Mutation trials on a nanobody against a Streptomyces DUF5133 protein

The target is a DUF5133 domain-containing protein from Streptomyces, possibly just one domain of it.

Target sequence: MVTPLPHVLRALLARHAEACARRLEGDTTASRRALDDAGYTLCVTTGTRSVEEALARADVLLAAARGRHSEGPSPALTSPAAGGGRPAGCPGAGRP

Starting nanobody, numbered sequentially rather than by an antibody scheme: EVQLVESGGGLVQPGGSLRLSCAASGRTLSNMVVGWFRQAPGQEREFVALIHPIVDLIDYSDSAKGRFTISRDNAKNTVYLQMNSLKPEDTGVYFCAAIDLFGGGKYYWGQGTQVTVSS

Backbone model:
């Protein structure tokens, strides 16, 4: 389980926010793909199966990264690929 | 499904304030990305502000920064847009929109509320 760097995670969250805004501004193939890609990337990066889980994991990871030392286990040395079932429930996976 | 109802629009003088509300029924907004957009006459709809669920991430357009504040009240299932220091350029129909992150990325639009800033 690989823990993403905090600034990388923040950048991905920002990209997801921008993609949401663009998708809502205009429903185009490009805006739909950008939103799906950003959601998928969040799921893969956080090792989760849905954007909801990705956001919850990101919230925890960013809070821990602010220098709190009471955190339990360190970032995993276990690869996310070993635990990475397909990201079911991510925006791209659930689209018609 | 989800229904979004905007309220709080109206006529205000330049420099005034308005608070827009976006109330949802059918599903909770707590798991949705919620945004405000506006459309002035003869112009394309433009982004104003957006709030992510769960993470405390908020994004504003350049024109909104410093004047507008988006917030979420999960107990009332409502998202607000506090608009201060309003200018005639802020005139338009303001739309609430949401993306349901748990529902496969389904999205919803409200019908809009008119904001008019006029001397």
């Amino acid at each position: 389980m690989v823990t993403p760097l905090p600034h990388v995670l923040r950048a991905l969250l920002a990209r997801h926010a921008e993609a949401c805004a663009r998708r809502l501004e205009g429903d185009t193939t490009a805006s739909r793909r950008a939103l799906d890609d950003a959601g998928y990337t969040l799921c893969v990066t956080t090792g989760t199966r849905s954007v909801e889980e990705a956001l919850a994991r990101a919230d925890v990871l960013l809070a821990a990264a602010r220098g709190r030392h009471s955190e339990g286990p360190s970032p995993a040395l276990t690869s996310p690929a070993a635990g990475g079932g397909r990201p079911a429930g991510c925006p791209g996976a659930g689209r018609p | 499904e989800v229904q979004l109802v905007e309220s709080g629009g109206g006529l205000v003088q330049p420099g005034g304030s308005l608070r827009l509300s976006c109330a949802a029924s059918g599903r909770t907004l707590s798991n949705m990305v919620v945004g405000w957009f506006r459309q002035a006459p003869g112009q394309e709809r433009e982004f104003v502000a957006l709030i992510h669920p769960i993470v405390d991430l908020i994004d504003y357009s350049d024109s909104a920064k410093g004047r507008f504040t988006i917030s979420r009240d999960n107990a009332k299932n409502t998202v607000y847009l506090q608009m201060n220091s309003l200018k005639p350029e802020d005139t338009g129909v303001y739309f609430c929109a949401a993306i349901d992150l748990f529902g496969g990325g389904k999205y919803y639009w409200g019908q809009g509320t008119q904001v008019t800033v006029s001397s």

All structures and outcomes here come from computer prediction, and none is measured in an assay.

Trial 1 puts phenylalanine in place of Ala98, a CDR3 residue that only grazes target Leu24. The predicted effect is to leave binding about as it is. The ring also only grazes Leu24, so the added bulk seems to find nothing to cover. The starting design remains the template.

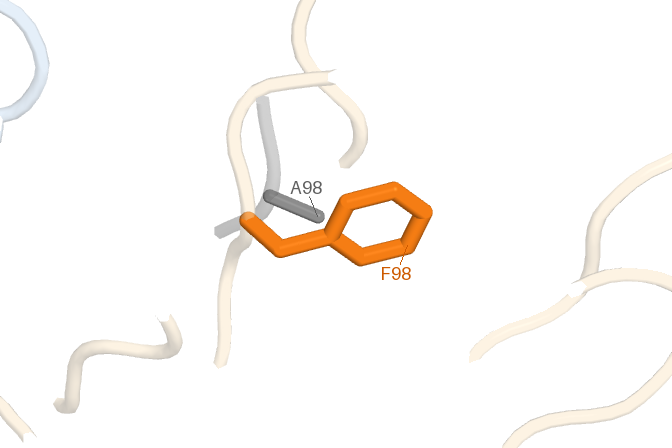
Phenylalanine in place of Ala98, with no target residue near enough to draw; close-ups show the old side chain in gray, the new in orange and target residues in blue. Each close-up shows one of several predicted models, with close polar atoms joined by dashes; the discussion ignores those that don't recur across predictions.

Trial 2 tries lysine in place of Phe102, which rests against target Glu52 from CDR3. In the modelled complex, the variant binds about as favorably as the template, which is kept. Lysine lies against the same glutamate, but the opposite charges form no salt bridge, which may be why nothing is gained.

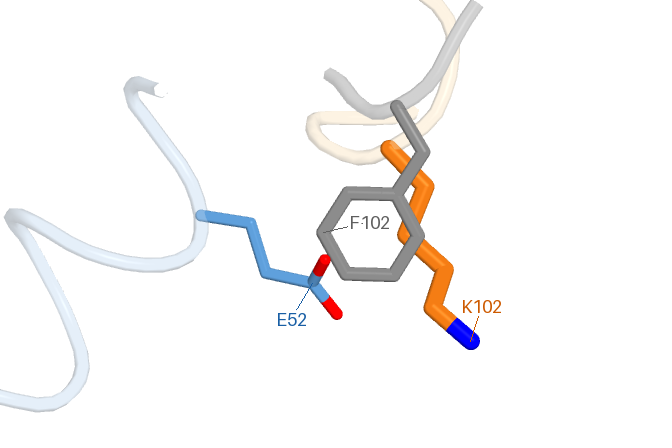
Lysine in place of Phe102, beside target Glu52.

Trial 3 places valine at Ala97, where CDR3 packs against target Leu24. When valine is introduced, predicted binding is weakened, and the mutation is dropped. No reliable pose emerges, so there are no new contacts to read. One possibility is that the space beside Leu24 holds little more than a methyl group.

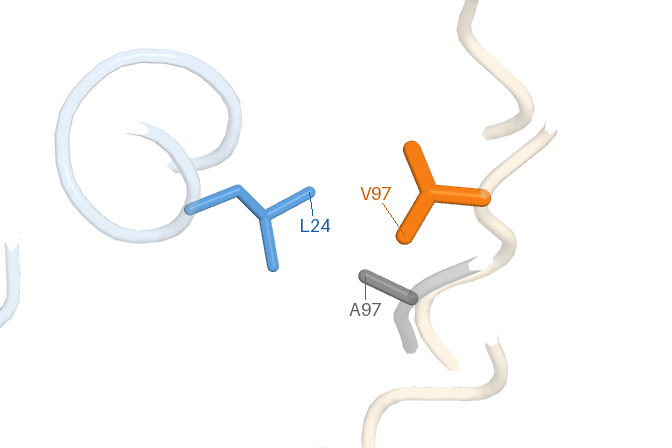
Valine in place of Ala97, with target Leu24.

Trial 4 has threonine in place of Ile54, a CDR2 residue lying on target Leu55 and Asp59. The expected effect on binding is negligible, and the template stands. Threonine keeps both contacts, while binder Tyr107 picks up target Asp27. Position 54 apparently does not need a fully hydrophobic side chain.

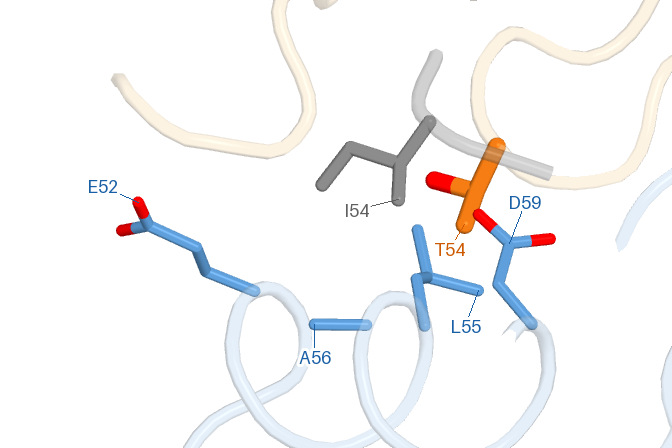
Threonine in place of Ile54, near target Glu52, Leu55, Ala56 and Asp59.

Trial 5 tests arginine in place of His52 in CDR2, which hydrogen-bonds to target His16 and packs against Ala17. The variant is computed to bind less favorably than the template and is set aside. Its pose is too uncertain to interpret, though a long, charged side chain may be hard to accommodate against this part of the helix.

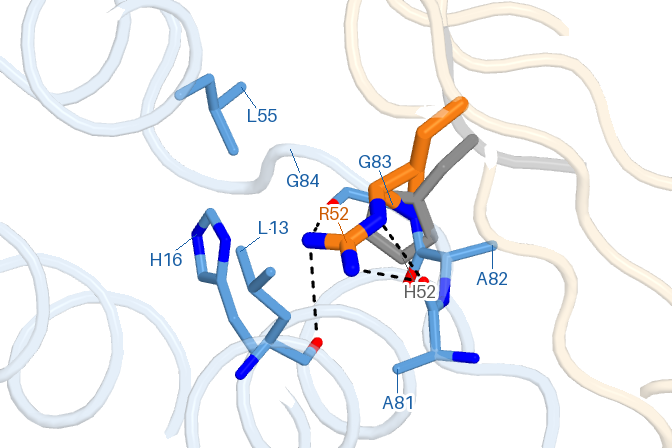
Arginine in place of His52, with target residues including Leu13, His16 and Leu55.

Trial 6 puts leucine in place of Ile99, the CDR3 residue covering target Cys20 and Leu24. With this mutation, predicted binding is greatly improved, and the variant becomes the template. Leucine keeps both contacts and reaches target Arg23. Nearby, binder Leu101 gains target Leu35, binder Phe102 gains target Val51, and binder Gly105 makes a backbone hydrogen bond to Arg23, although binder Phe37 loses target Ala21. Moving the side chain's branch one carbon outward probably lets the whole loop settle more closely.

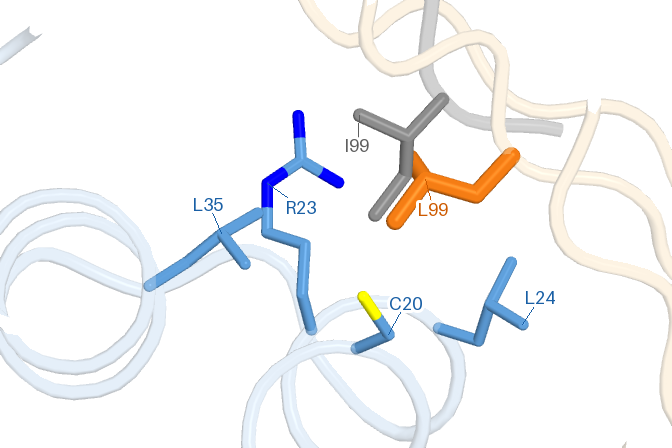
Leucine in place of Ile99, among target Cys20, Arg23, Leu24 and Leu35.

Trial 7 tries histidine in place of Pro53, a CDR2 residue in faint contact with target Leu55. The predicted effect is to weaken binding, so proline stays. Histidine finds no lasting partner, and binder Val55 comes away from target Ala58. Proline's rigid ring may matter mainly for holding the loop in shape.

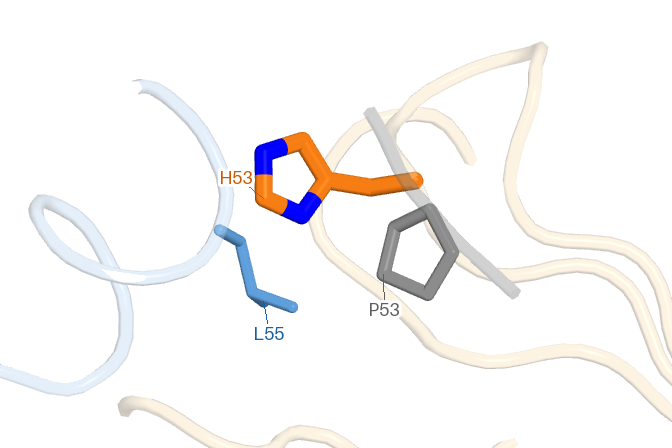
Histidine in place of Pro53, near target Leu55.

Trial 8 has methionine in place of Leu50, which sits in CDR2 over target Ala17, Cys20 and Ala21. In the modelled complex, this variant binds less favorably than the template and is not kept. Methionine touches the same residues, but binder Val55 loses target Ala58 and binder Ala97 loses target Leu24. The longer, more flexible chain may fit these small residues less snugly and disturb the packing around them.

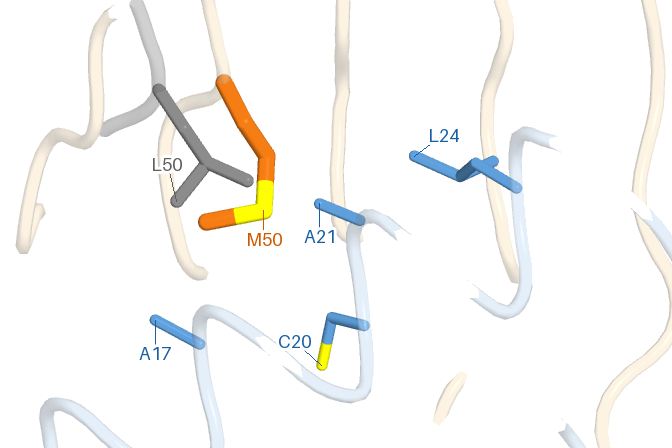
Methionine in place of Leu50, facing target Ala17, Cys20, Ala21 and Leu24.

Trial 9 returns to Ile54, on target Leu55 and Asp59, with tyrosine. When it is introduced, predicted binding is essentially unchanged, and isoleucine stays. Tyrosine keeps Leu55 but trades Asp59 for packing and a hydrogen bond with target Glu52. Together with threonine, this suggests a position tolerant of different sizes and polarities.

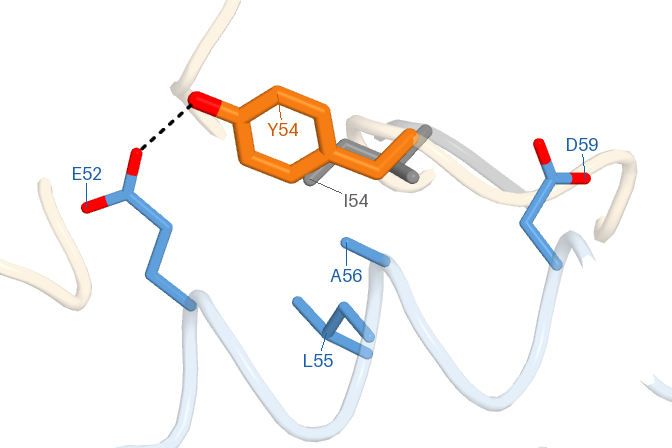
Tyrosine in place of Ile54, near target Glu52, Leu55, Ala56 and Asp59.

Trial 10 puts isoleucine in place of Val33, the CDR1 residue against target Cys20. The predicted effect is to weaken binding sharply, and the mutation is discarded. Isoleucine still touches Cys20, and binder Ile54 even gains target Ala56, so the contacts do not explain the loss. The extra carbon may crowd a spot shared with binder Leu50 and Leu99.

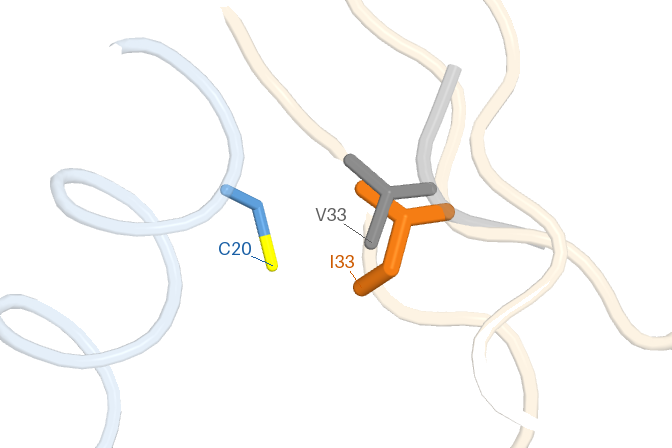
Isoleucine in place of Val33, against target Cys20.

Trial 11 tests phenylalanine in place of Leu57, where CDR2 meets target Leu13 and Ala14. The variant is computed to bind far more favorably than the template and replaces it. The ring keeps both contacts and extends to target Arg10. Binder Phe37 regains target Ala21, binder Pro53 settles on target Leu55, and binder Ile54 exchanges target Asp59 for Glu52. A broad, flat side chain likely covers more of this stretch of helix.

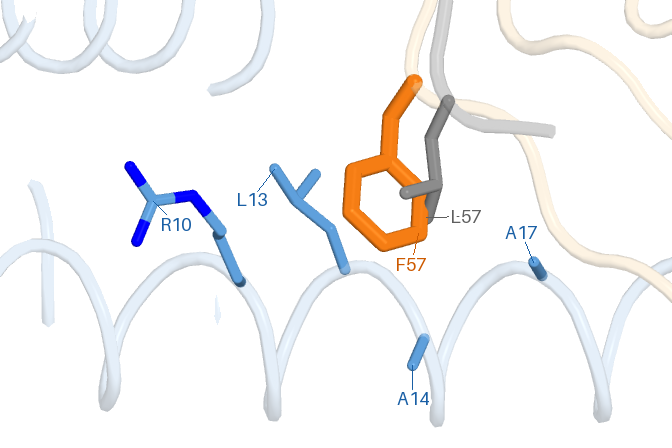
Phenylalanine in place of Leu57, along target Arg10, Leu13, Ala14 and Ala17.

Trial 12 places tryptophan at Ala97, next to target Leu24. With it, predicted binding is greatly weakened, and alanine is retained. Tryptophan touches target Cys20 as well as Leu24, but the nanobody shifts. Despite some new contacts elsewhere, binder Val33 and Leu50 both lose Cys20, and Leu50 also loses target Ala21. As with valine, the likely problem is a lack of room.

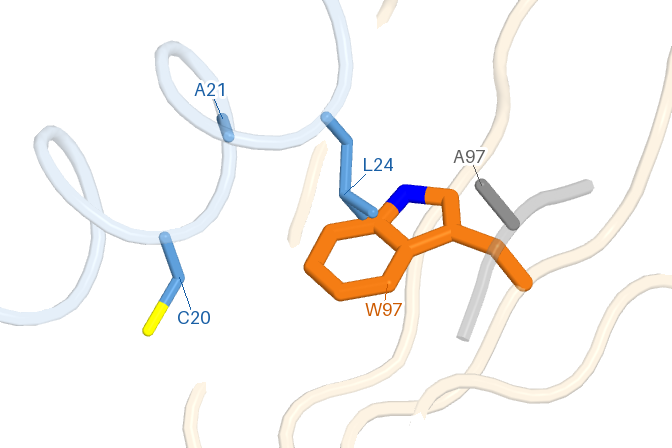
Tryptophan in place of Ala97, with target Cys20, Ala21 and Leu24.

Trial 13 has asparagine in place of His52, which now hydrogen-bonds to target His16 and packs against His16, Ala17 and Leu55. The expected effect is to weaken binding severely, so the template is unchanged. Asparagine only brushes His16 and Leu55, and the pose moves. Binder Phe57 slips from target Arg10 toward Ala17, while binder Phe37 and Pro53 lose contacts. A small polar amide seems to replace neither the hydrogen bond nor the packing.

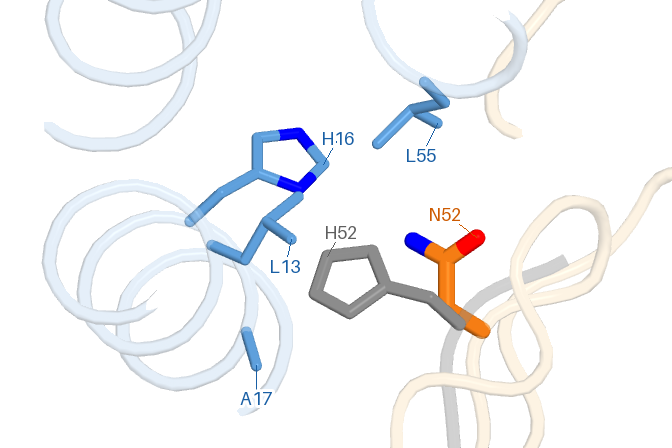
Asparagine in place of His52, near target Leu13, His16, Ala17 and Leu55.

Trial 14 tries leucine in place of the same His52, with its hydrogen bond to target His16 and its contacts with Ala17 and Leu55. In the modelled complex, the variant binds more favorably than the template and is carried forward. Leucine packs only against Ala17, so the contacts alone do not account for the gain. Given the arginine and asparagine results, this largely nonpolar patch may prefer a medium-sized hydrophobic group, which costs less to bury than a polar one.

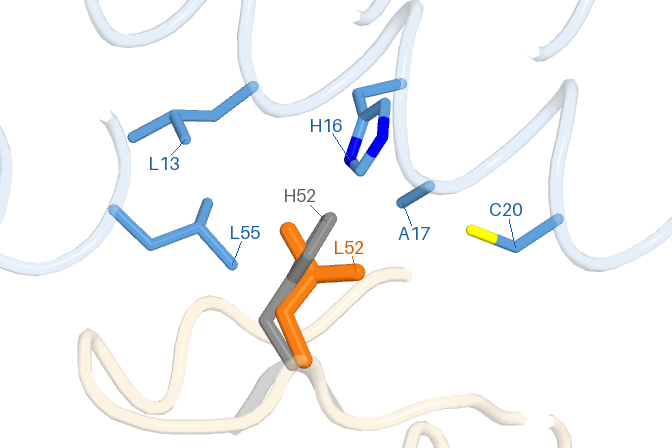
Leucine in place of His52, among target Leu13, His16, Ala17, Cys20 and Leu55.

Trial 15 puts arginine in place of Tyr107, a CDR3 residue resting on target Arg23 and Asp27. When it is introduced, predicted binding stays much the same, and tyrosine remains. Arginine keeps both contacts, adds target Leu24 and hydrogen-bonds to its backbone. However, it brings a positive charge close to Arg23, and binder Phe37 loses target Ala21, so gains and costs may cancel.

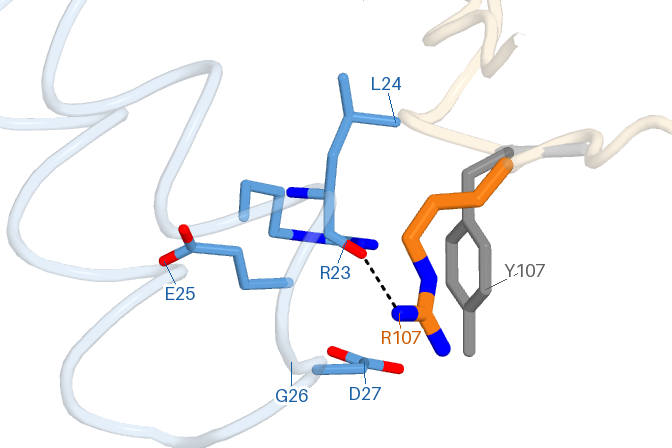
Arginine in place of Tyr107, beside target Arg23, Leu24, Glu25, Gly26 and Asp27.

Trial 16 restores leucine in place of Phe57, which spans target Arg10, Leu13 and Ala14. The predicted effect is to weaken binding, so phenylalanine stays. Leucine no longer reaches Arg10, and binder Phe37, Ile54 and Asp59 each lose a contact. The ring's wider coverage therefore appears to matter with leucine at binder position 52 as well.

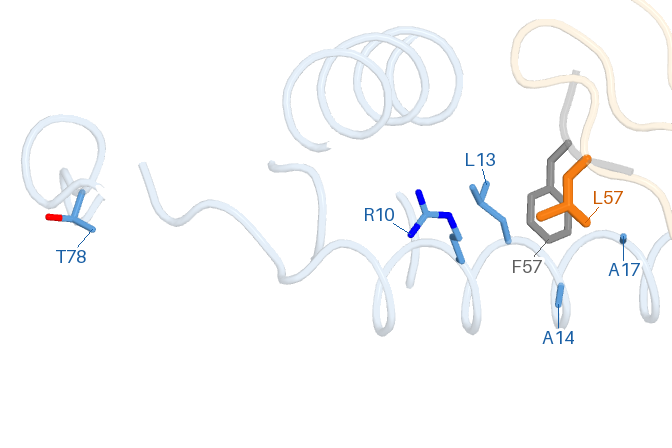
Leucine in place of Phe57, with target residues including Arg10, Leu13, Ala14 and Ala17.

Trial 17 tests glutamate in place of the binder's Asp59, a CDR2 residue that touches target Ala17 and lies near the like-charged Glu18. The variant is computed to bind about as favorably as the template and is not adopted. Glutamate keeps Ala17 without the close approach to Glu18, and binder Phe47 gains a backbone hydrogen bond to target Glu25. The charge clash was perhaps a minor cost.

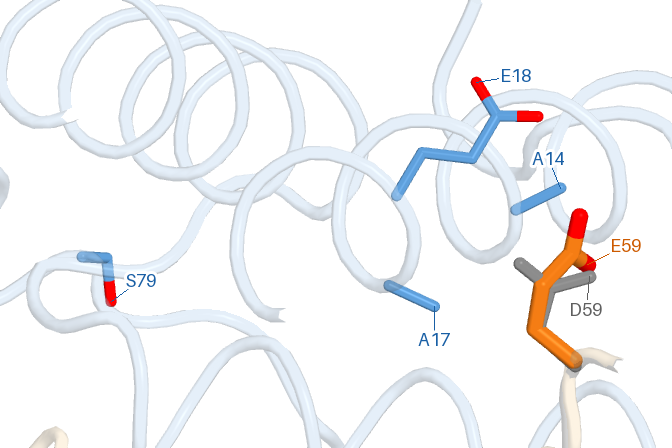
Glutamate in place of binder Asp59, with target residues including Ala14, Ala17 and Glu18.

The best design overall carries leucine in place of His52, phenylalanine in place of Leu57 and leucine in place of Ile99. It is predicted, with a confidently modelled interface, to bind far better than the starting nanobody.

Final sequence: EVQLVESGGGLVQPGGSLRLSCAASGRTLSNMVVGWFRQAPGQEREFVALILPIVDFIDYSDSAKGRFTISRDNAKNTVYLQMNSLKPEDTGVYFCAALDLFGGGKYYWGQGTQVTVSS

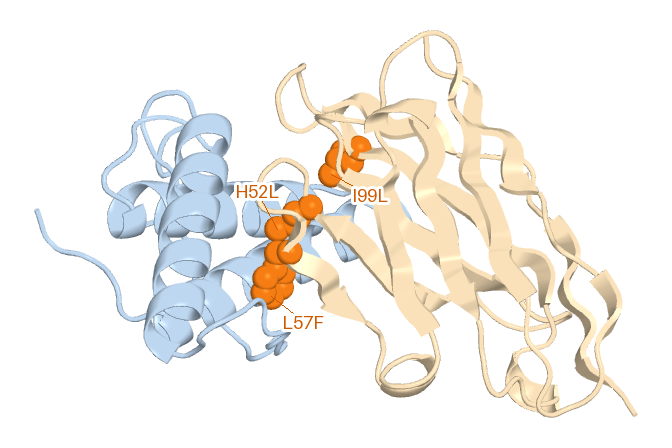
The final complex, with the target in pale blue, the binder in pale orange and the side chains that differ from the start as orange spheres.

Against this target, the predictions favor closely fitted hydrophobic packing along the helical face from Arg10 to Leu24. On the binder, that means an aromatic ring at 57 over target Arg10, Leu13 and Ala14, leucines at 50 and 52 around target Ala17, and leucine at 99 against target Cys20, Arg23 and Leu24. Framework residues Phe37, Phe47 and Trp109, untested here, cover target Ala21, Leu24 and Glu25. Binder Val33 and Ala97 are best left small, and Pro53 left in place.

The predictions disfavor extra bulk near target Cys20 and Leu24, methionine at binder position 50, and arginine or asparagine at 52. Binder positions 54, 59, 98, 102 and 107 tolerate the substitutions tried, but the added charges and hydrogen bonds there bring no computed gain.